The target is a RidA family protein with this sequence: MDIIRATGSAVGRCPSVTANGLIWTVATAGGEGTTVAQQTRVTLERLDSLLAAAGTNKYRIVEAVIYLTDMSTKDEMDAVWCEWIPSDGWPCRACVGVDLAPGDLVEIKATALVG

The starting design is a 94-residue minibinder: SSAAIKRFRDYFLAAKEKSGSDVKESDEVLLQQLYQQMAFMAKLDKSPEEKADKQLKQIAKLVGDDPDSKAKLRAVLTELFEQLAKNPNLFDNV

Predicted starting complex, target first:
Amino acid sequence: MDIIRATGSAVGRCPSVTANGLIWTVATAGGEGTTVAQQTRVTLERLDSLLAAAGTNKYRIVEAVIYLTDMSTKDEMDAVWCEWIPSDGWPCRACVGVDLAPGDLVEIKATALVG
Amino acid sequence: SSAAIKRFRDYFLAAKEKSGSDVKESDEVLLQQLYQQMAFMAKLDKSPEEKADKQLKQIAKLVGDDPDSKAKLRAVLTELFEQLAKNPNLFDNV
Repeated sequence: MDIIRATGSAVGRCPSVTANGLIWTVATAGGEGTTVAQQTRVTLERLDSLLAAAGTNKYRIVEAVIYLTDMSTKDEMDAVWCEWIPSDGWPCRACVGVDLAPGDLVEIKATALVG
Repeated sequence: SSAAIKRFRDYFLAAKEKSGSDVKESDEVLLQQLYQQMAFMAKLDKSPEEKADKQLKQIAKLVGDDPDSKAKLRAVLTELFEQLAKNPNLFDNV
């Protein structure tokens, strides 16, 4: 099984890698949106696009890690997450408070099954 | 504590049985997960009807596409989101 890397604009990294029946994805809102809710929507849309390009979807996510710059906004992020995540597709998930690149309020990594 | 909670449970379980869903989680686990998901969605700045439509999408594979089942579920979900707007702790002790 070969390693397939999506093309992105960042130097030294790519938005997704597919190997051995799995895809690893990562996204931010890329500076779009001023609230954690707005950035979460854009981030999840970008994750949807990455999963779809690999022939999979959010039902097949097994693990997610959510990075937030301000843990007091976790409920705001989770409202958007719960609007998006299927009721029969809940991944194991961690949410971690951390500094992110300037302008990013949220960053999400997701690992899903492909094929 | 609520006739709406009982109706949702009955409609959800009937629709799930009709759909032939093969999910391994027990019905009680699924119901508790749905209550928690609704409680988080209640915080969205959307109407109860919009939240009900979104929740119905999130359970689509579980409940299938039968129009009568979906109509009953949409109506009771709308009622639950109206009640959640007034009482965020609606599902405590359910």

All structures and binding outcomes here come from computational prediction, and none has been measured.

The first mutant carries p.Leu62Val, in the binder's third helix, and is inferior by the score to the starting design, our reference. Valine is shorter than leucine and less at home in a helix. But neither binder is placed reliably on the target, so no contact can explain the result.

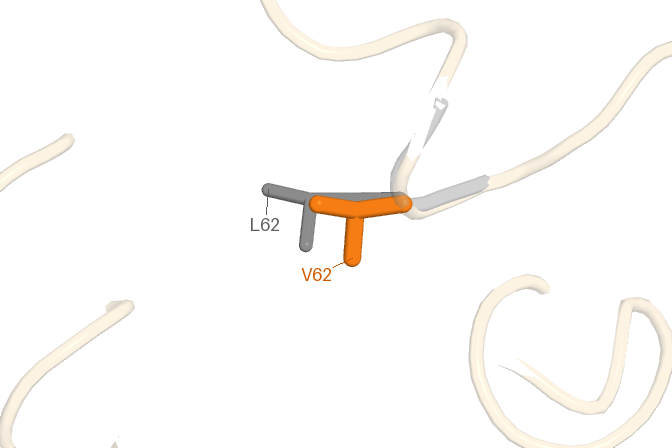
The site of p.Leu62Val, with the old binder laid onto the new pose, the old side chain gray and the new one orange; target residues, blue in close-ups, are too distant to appear. Only one of the repeated predictions is pictured each time, with dashes for its possible hydrogen bonds; the text goes by what most predictions agree on, which may be fewer bonds.

In the second helix, p.Gln33Ile is predicted to destabilize the complex. A polar amide gives way to a branched hydrocarbon, but the binding mode is uncertain before and after, and the cause stays open.

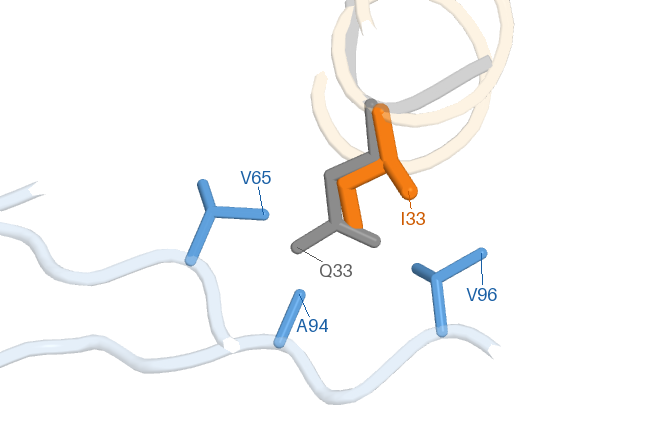
Mutation p.Gln33Ile, with the old binder laid onto the new pose, beside target Val65, Ala94 and Val96.

Further along that helix, p.Met41Arg is predicted to be damaging. It puts a positive charge in place of a flexible nonpolar side chain. Again there is no trustworthy interface to interpret, and the starting design remains the reference.

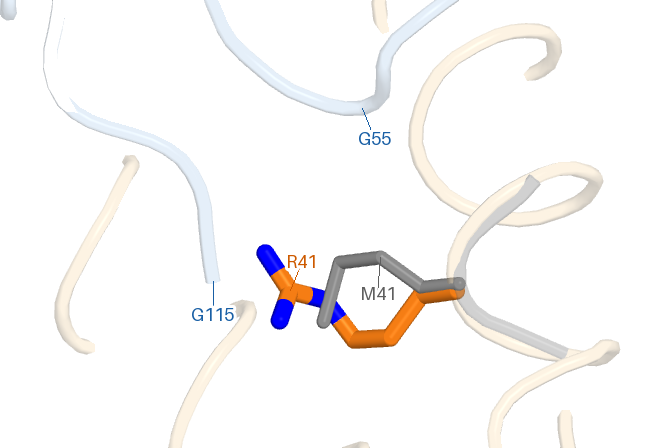
Mutation p.Met41Arg, with the old binder laid onto the new pose, beside target Gly55 and Gly115.

Next comes p.Glu25Leu, in a binder loop, which is predicted to stabilize the complex greatly. The binder now has a definite placement, yet its Leu25 makes no consistent contact with the target. The effect may be indirect, perhaps through leucine helping to organize the binder's own fold. This mutant becomes the reference.

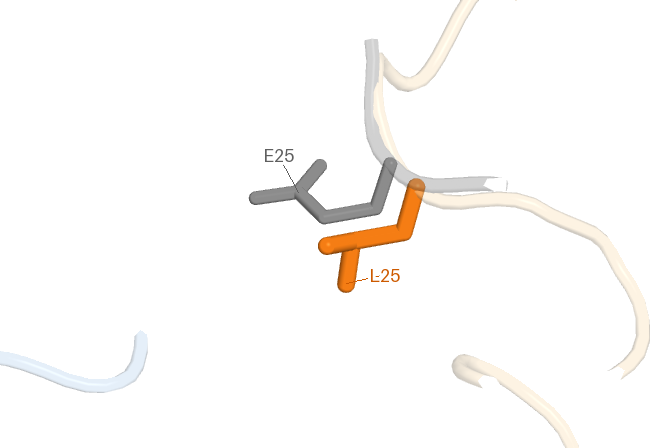
The site of p.Glu25Leu, with no target residue near enough to draw.

With p.Leu44Tyr, in the loop after the second helix, the design is far inferior by the score. The binder's Leu44 rests against Ala79, Val80 and Glu83 on a target helix, whereas the mutant cannot be placed with confidence. The aromatic ring is probably too large for that patch.

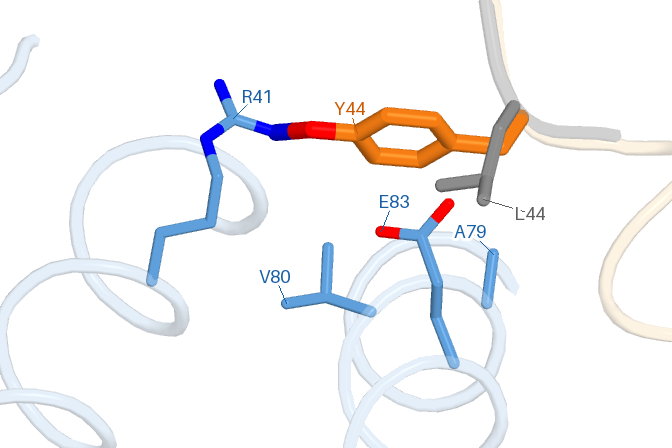
Mutation p.Leu44Tyr with target Arg41, Ala79, Val80 and Glu83.

Back in the second helix, p.Gln37Trp is predicted to be severely damaging. The binder's Gln37 hydrogen-bonds to target Ser87 and to the backbone of target Cys82 and Ile85, while lying against Cys82 and Trp90. With tryptophan, the binding mode becomes uncertain. A bulky indole presumably cannot stand in for an amide that both donates and accepts hydrogen bonds.

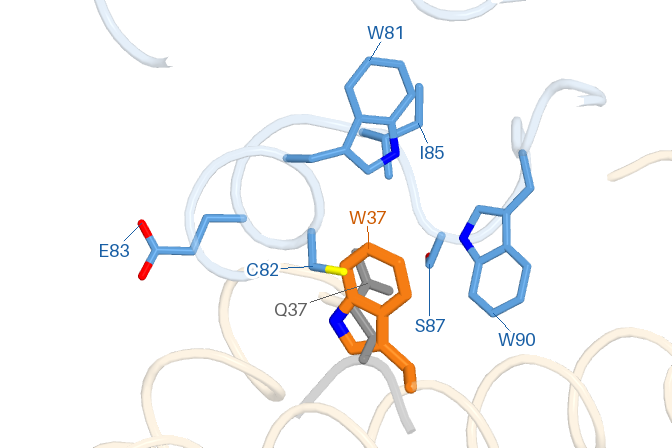
Mutation p.Gln37Trp among target residues including Cys82, Ile85, Ser87 and Trp90.

In the third helix, p.Gln58His is predicted to destabilize the complex sharply. The binder's Gln58 runs along the target from Glu83 to Pro86, hydrogen-bonding to the Glu83 backbone and, through its own backbone, to Ser87. The mutant has no dependable placement, possibly because a rigid ring cannot present its polar atoms as the amide does.

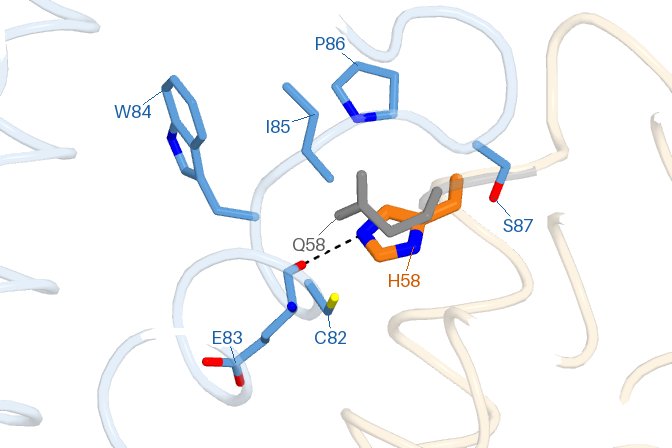
Mutation p.Gln58His beside the target stretch from Cys82 to Ser87.

At the end of the second helix, p.Lys43Val is inferior by the score. The lysine forms a salt bridge with target Asp75, while valine only grazes target Ala79. A hydrogen bond appears between binder Gln55 and target Ser87, but apparently does not make up the difference.

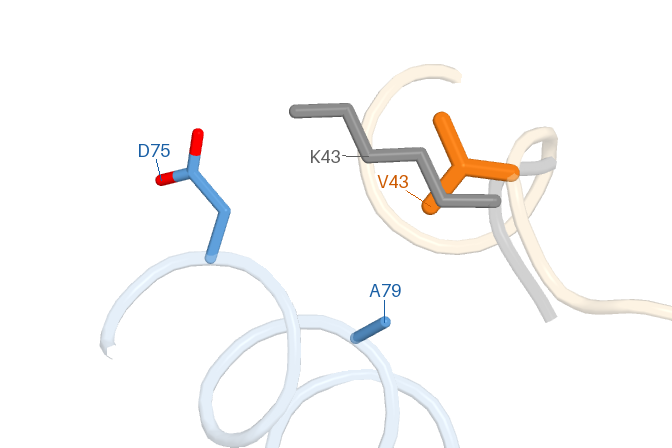
Mutation p.Lys43Val with target Asp75 and Ala79.

The third-helix mutation p.Lys61Arg is predicted to be advantageous. Lysine leans on target Tyr59; arginine keeps that contact and also reaches target Asp88, forming a salt bridge. Since the charge is unchanged, the benefit likely comes from arginine's longer reach and broad guanidinium group. Arg61 joins Leu25 in the reference.

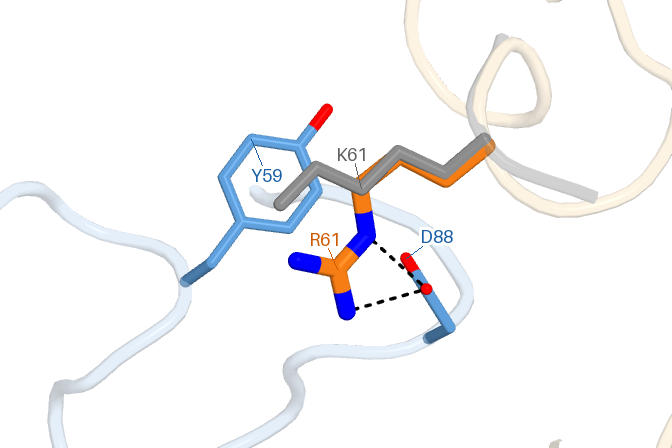
Mutation p.Lys61Arg with target Tyr59 and Asp88.

One turn back along the helix, p.Gln58Asn is far superior by the score. Asparagine gives up much of glutamine's packing, though it still touches target Pro86. It keeps the hydrogen bonds to the backbone of target Glu83 and Ser87, and adds one to that of Cys82. Backbone carbonyls are often left unpaired where a helix ends, as the target's does here, and the shorter amide seems better positioned to meet them. The reference now carries Leu25, Asn58 and Arg61.

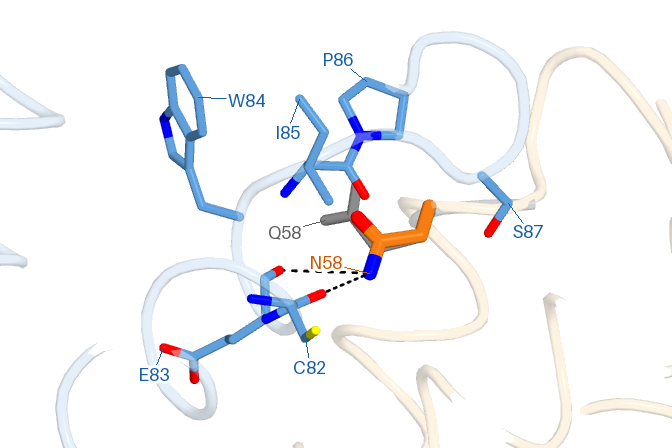
Mutation p.Gln58Asn alongside target Cys82 through Ser87.

Removing a side chain with p.Gln37Gly is predicted to destabilize the complex heavily. Glycine loses the hydrogen bonds to target Cys82, Ile85 and Ser87, and hardly reaches Cys82 or Trp90. Binder Phe40 gains contact with target Asp75, and binder Asn58 bonds to the target's Ile85 backbone, but these seem poor compensation for the missing amide.

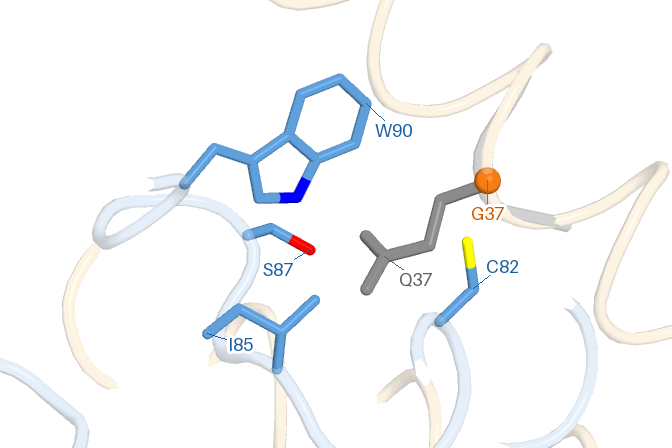
Mutation p.Gln37Gly with target Cys82, Ile85, Ser87 and Trp90.

The p.Asn58Tyr mutant is far inferior to the reference by the score. Where asparagine bonds to the backbone of target Cys82 and Glu83, tyrosine leaves the whole binding mode in doubt. As with histidine, a ring appears unsuited to this close approach to the target's main chain.

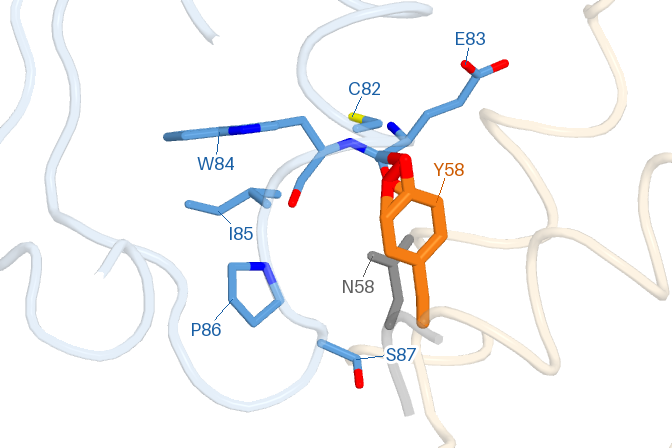
Mutation p.Asn58Tyr next to target Cys82 through Ser87.

Now p.Lys43Ile, which is predicted to be tolerated, leaves the score about level. The salt bridge to target Asp75 goes, and isoleucine lies against Asp75 and Ala79 instead. Packing may replace the charge pair here in a way that the smaller valine, tried on an earlier reference, cannot manage. The reference keeps lysine.

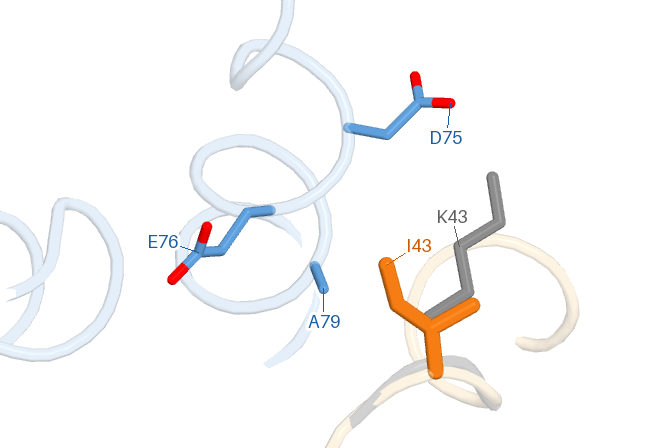
Mutation p.Lys43Ile with target Asp75, Glu76 and Ala79.

For p.Met41Tyr, the prediction is a strongly destabilized complex. Methionine sits against target Cys82 and Glu83, and tyrosine touches both plus Ala79. However, binder Leu44 loses contact with target Val80, and binder Asn58 loses its bond to the target's Cys82 backbone. The ring may win its extra contact by pushing its neighbours out of position.

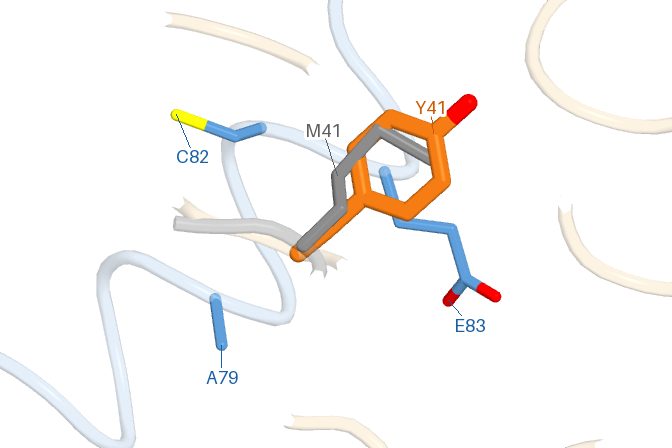
Mutation p.Met41Tyr with target Ala79, Cys82 and Glu83.

In the adjoining loop, p.Leu44Gln is predicted to be highly damaging. Glutamine stays against target Ala79 and Glu83 and adds hydrogen bonds to target Arg41, Glu83 and the Ala79 backbone, but loses leucine's contact with Val80. The new bonds may not repay the cost of fitting a longer polar chain into this spot.

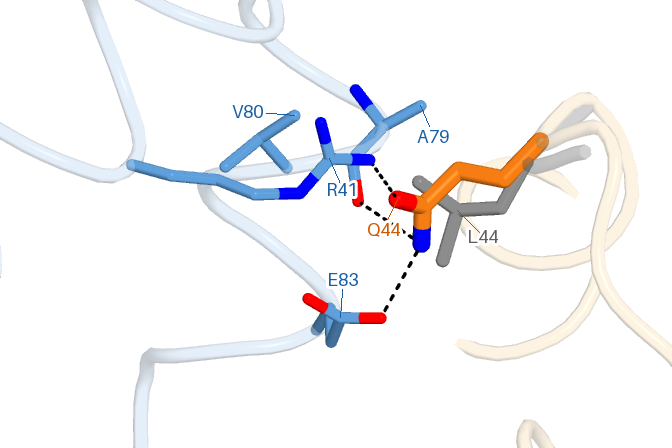
Mutation p.Leu44Gln beside target Arg41, Ala79, Val80 and Glu83.

By the score, p.Gln33Leu is far inferior. Both glutamine and leucine lie against target Trp90. The mutant even gains packing between binder Lys46 and target Glu83, and a hydrogen bond from the binder's Asn58 backbone to target Ser87. The contacts do not account for this loss.

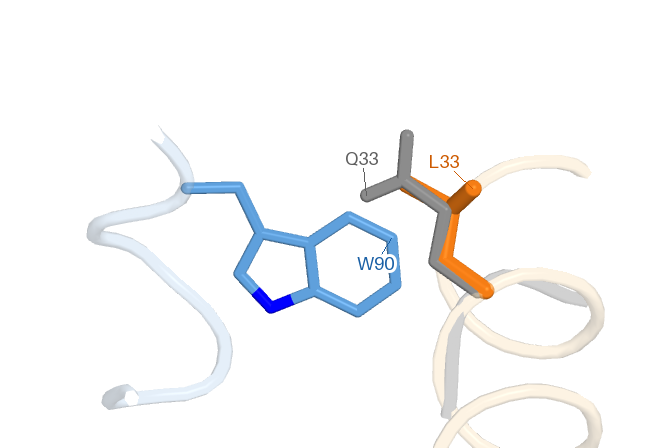
Mutation p.Gln33Leu with target Trp90.

The mutation p.Asn58Ile is predicted to destabilize the complex greatly. Isoleucine touches target Glu83, Pro86 and Ser87 and preserves the main-chain bond with Ser87. Its hydrocarbon side chain cannot hydrogen-bond to the backbone of target Cys82 and Glu83, however, which suggests that filling this space is not enough.

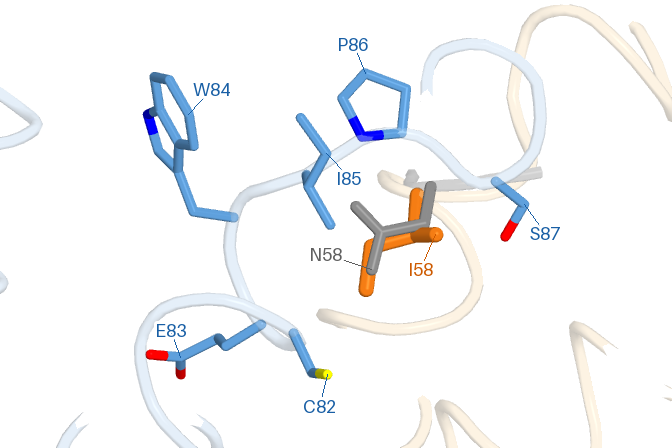
Mutation p.Asn58Ile with the target segment from Cys82 to Ser87.

With p.Leu44Asn, the score is essentially unchanged. Asparagine touches target Ala79 and hydrogen-bonds to its backbone and to target Glu83. Leucine's contact with target Val80 disappears, as does the salt bridge between binder Lys46 and target Glu83. Asparagine is closer to leucine in length and shape than glutamine or tyrosine is, so fit may matter more here than polarity. The reference keeps leucine.

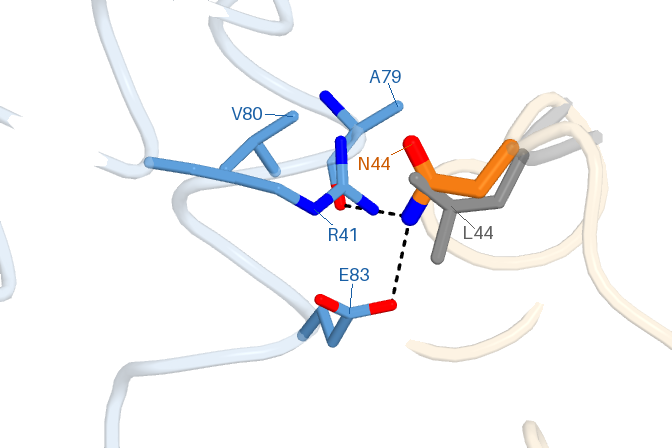
Mutation p.Leu44Asn near target Arg41, Ala79, Val80 and Glu83.

The best design overall is p.Glu25Leu + p.Gln58Asn + p.Lys61Arg, which is far superior to the start by the score and has a confidently modelled interface. Its sequence is: SSAAIKRFRDYFLAAKEKSGSDVKLSDEVLLQQLYQQMAFMAKLDKSPEEKADKQLKNIARLVGDDPDSKAKLRAVLTELFEQLAKNPNLFDNV

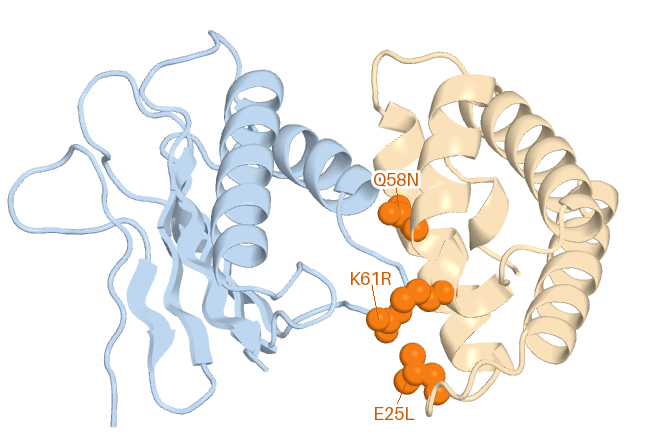
The whole final complex, with the target pale blue, the binder pale orange and the side chains of p.Glu25Leu + p.Gln58Asn + p.Lys61Arg as orange spheres.

So what does this target want from a binder? Above all, the predictions favor amides that meet its backbone where a helix runs into a loop, from Cys82 to Ser87. On the binder, that means glutamine at 37 and asparagine, in preference to glutamine, at 58. Around this centre they favor a flexible methionine at 41 against target Cys82 and Glu83, glutamine at 33 beside target Trp90, and arginine at 61 reaching target Tyr59 and Asp88. Binder Phe40, Lys46, Lys54 and Leu62 complete the modelled interface, and leucine at 25 is strongly favored over glutamate despite making no lasting contact.

There is some latitude at binder position 43, where lysine or isoleucine serves but valine falls short, and at 44, where leucine or asparagine fits but glutamine does not. The predictions argue against aromatic rings at binder positions 37, 41, 44 and 58, against removing the side chain at 37, and against trading the amides at 33 and 58 for branched hydrocarbons.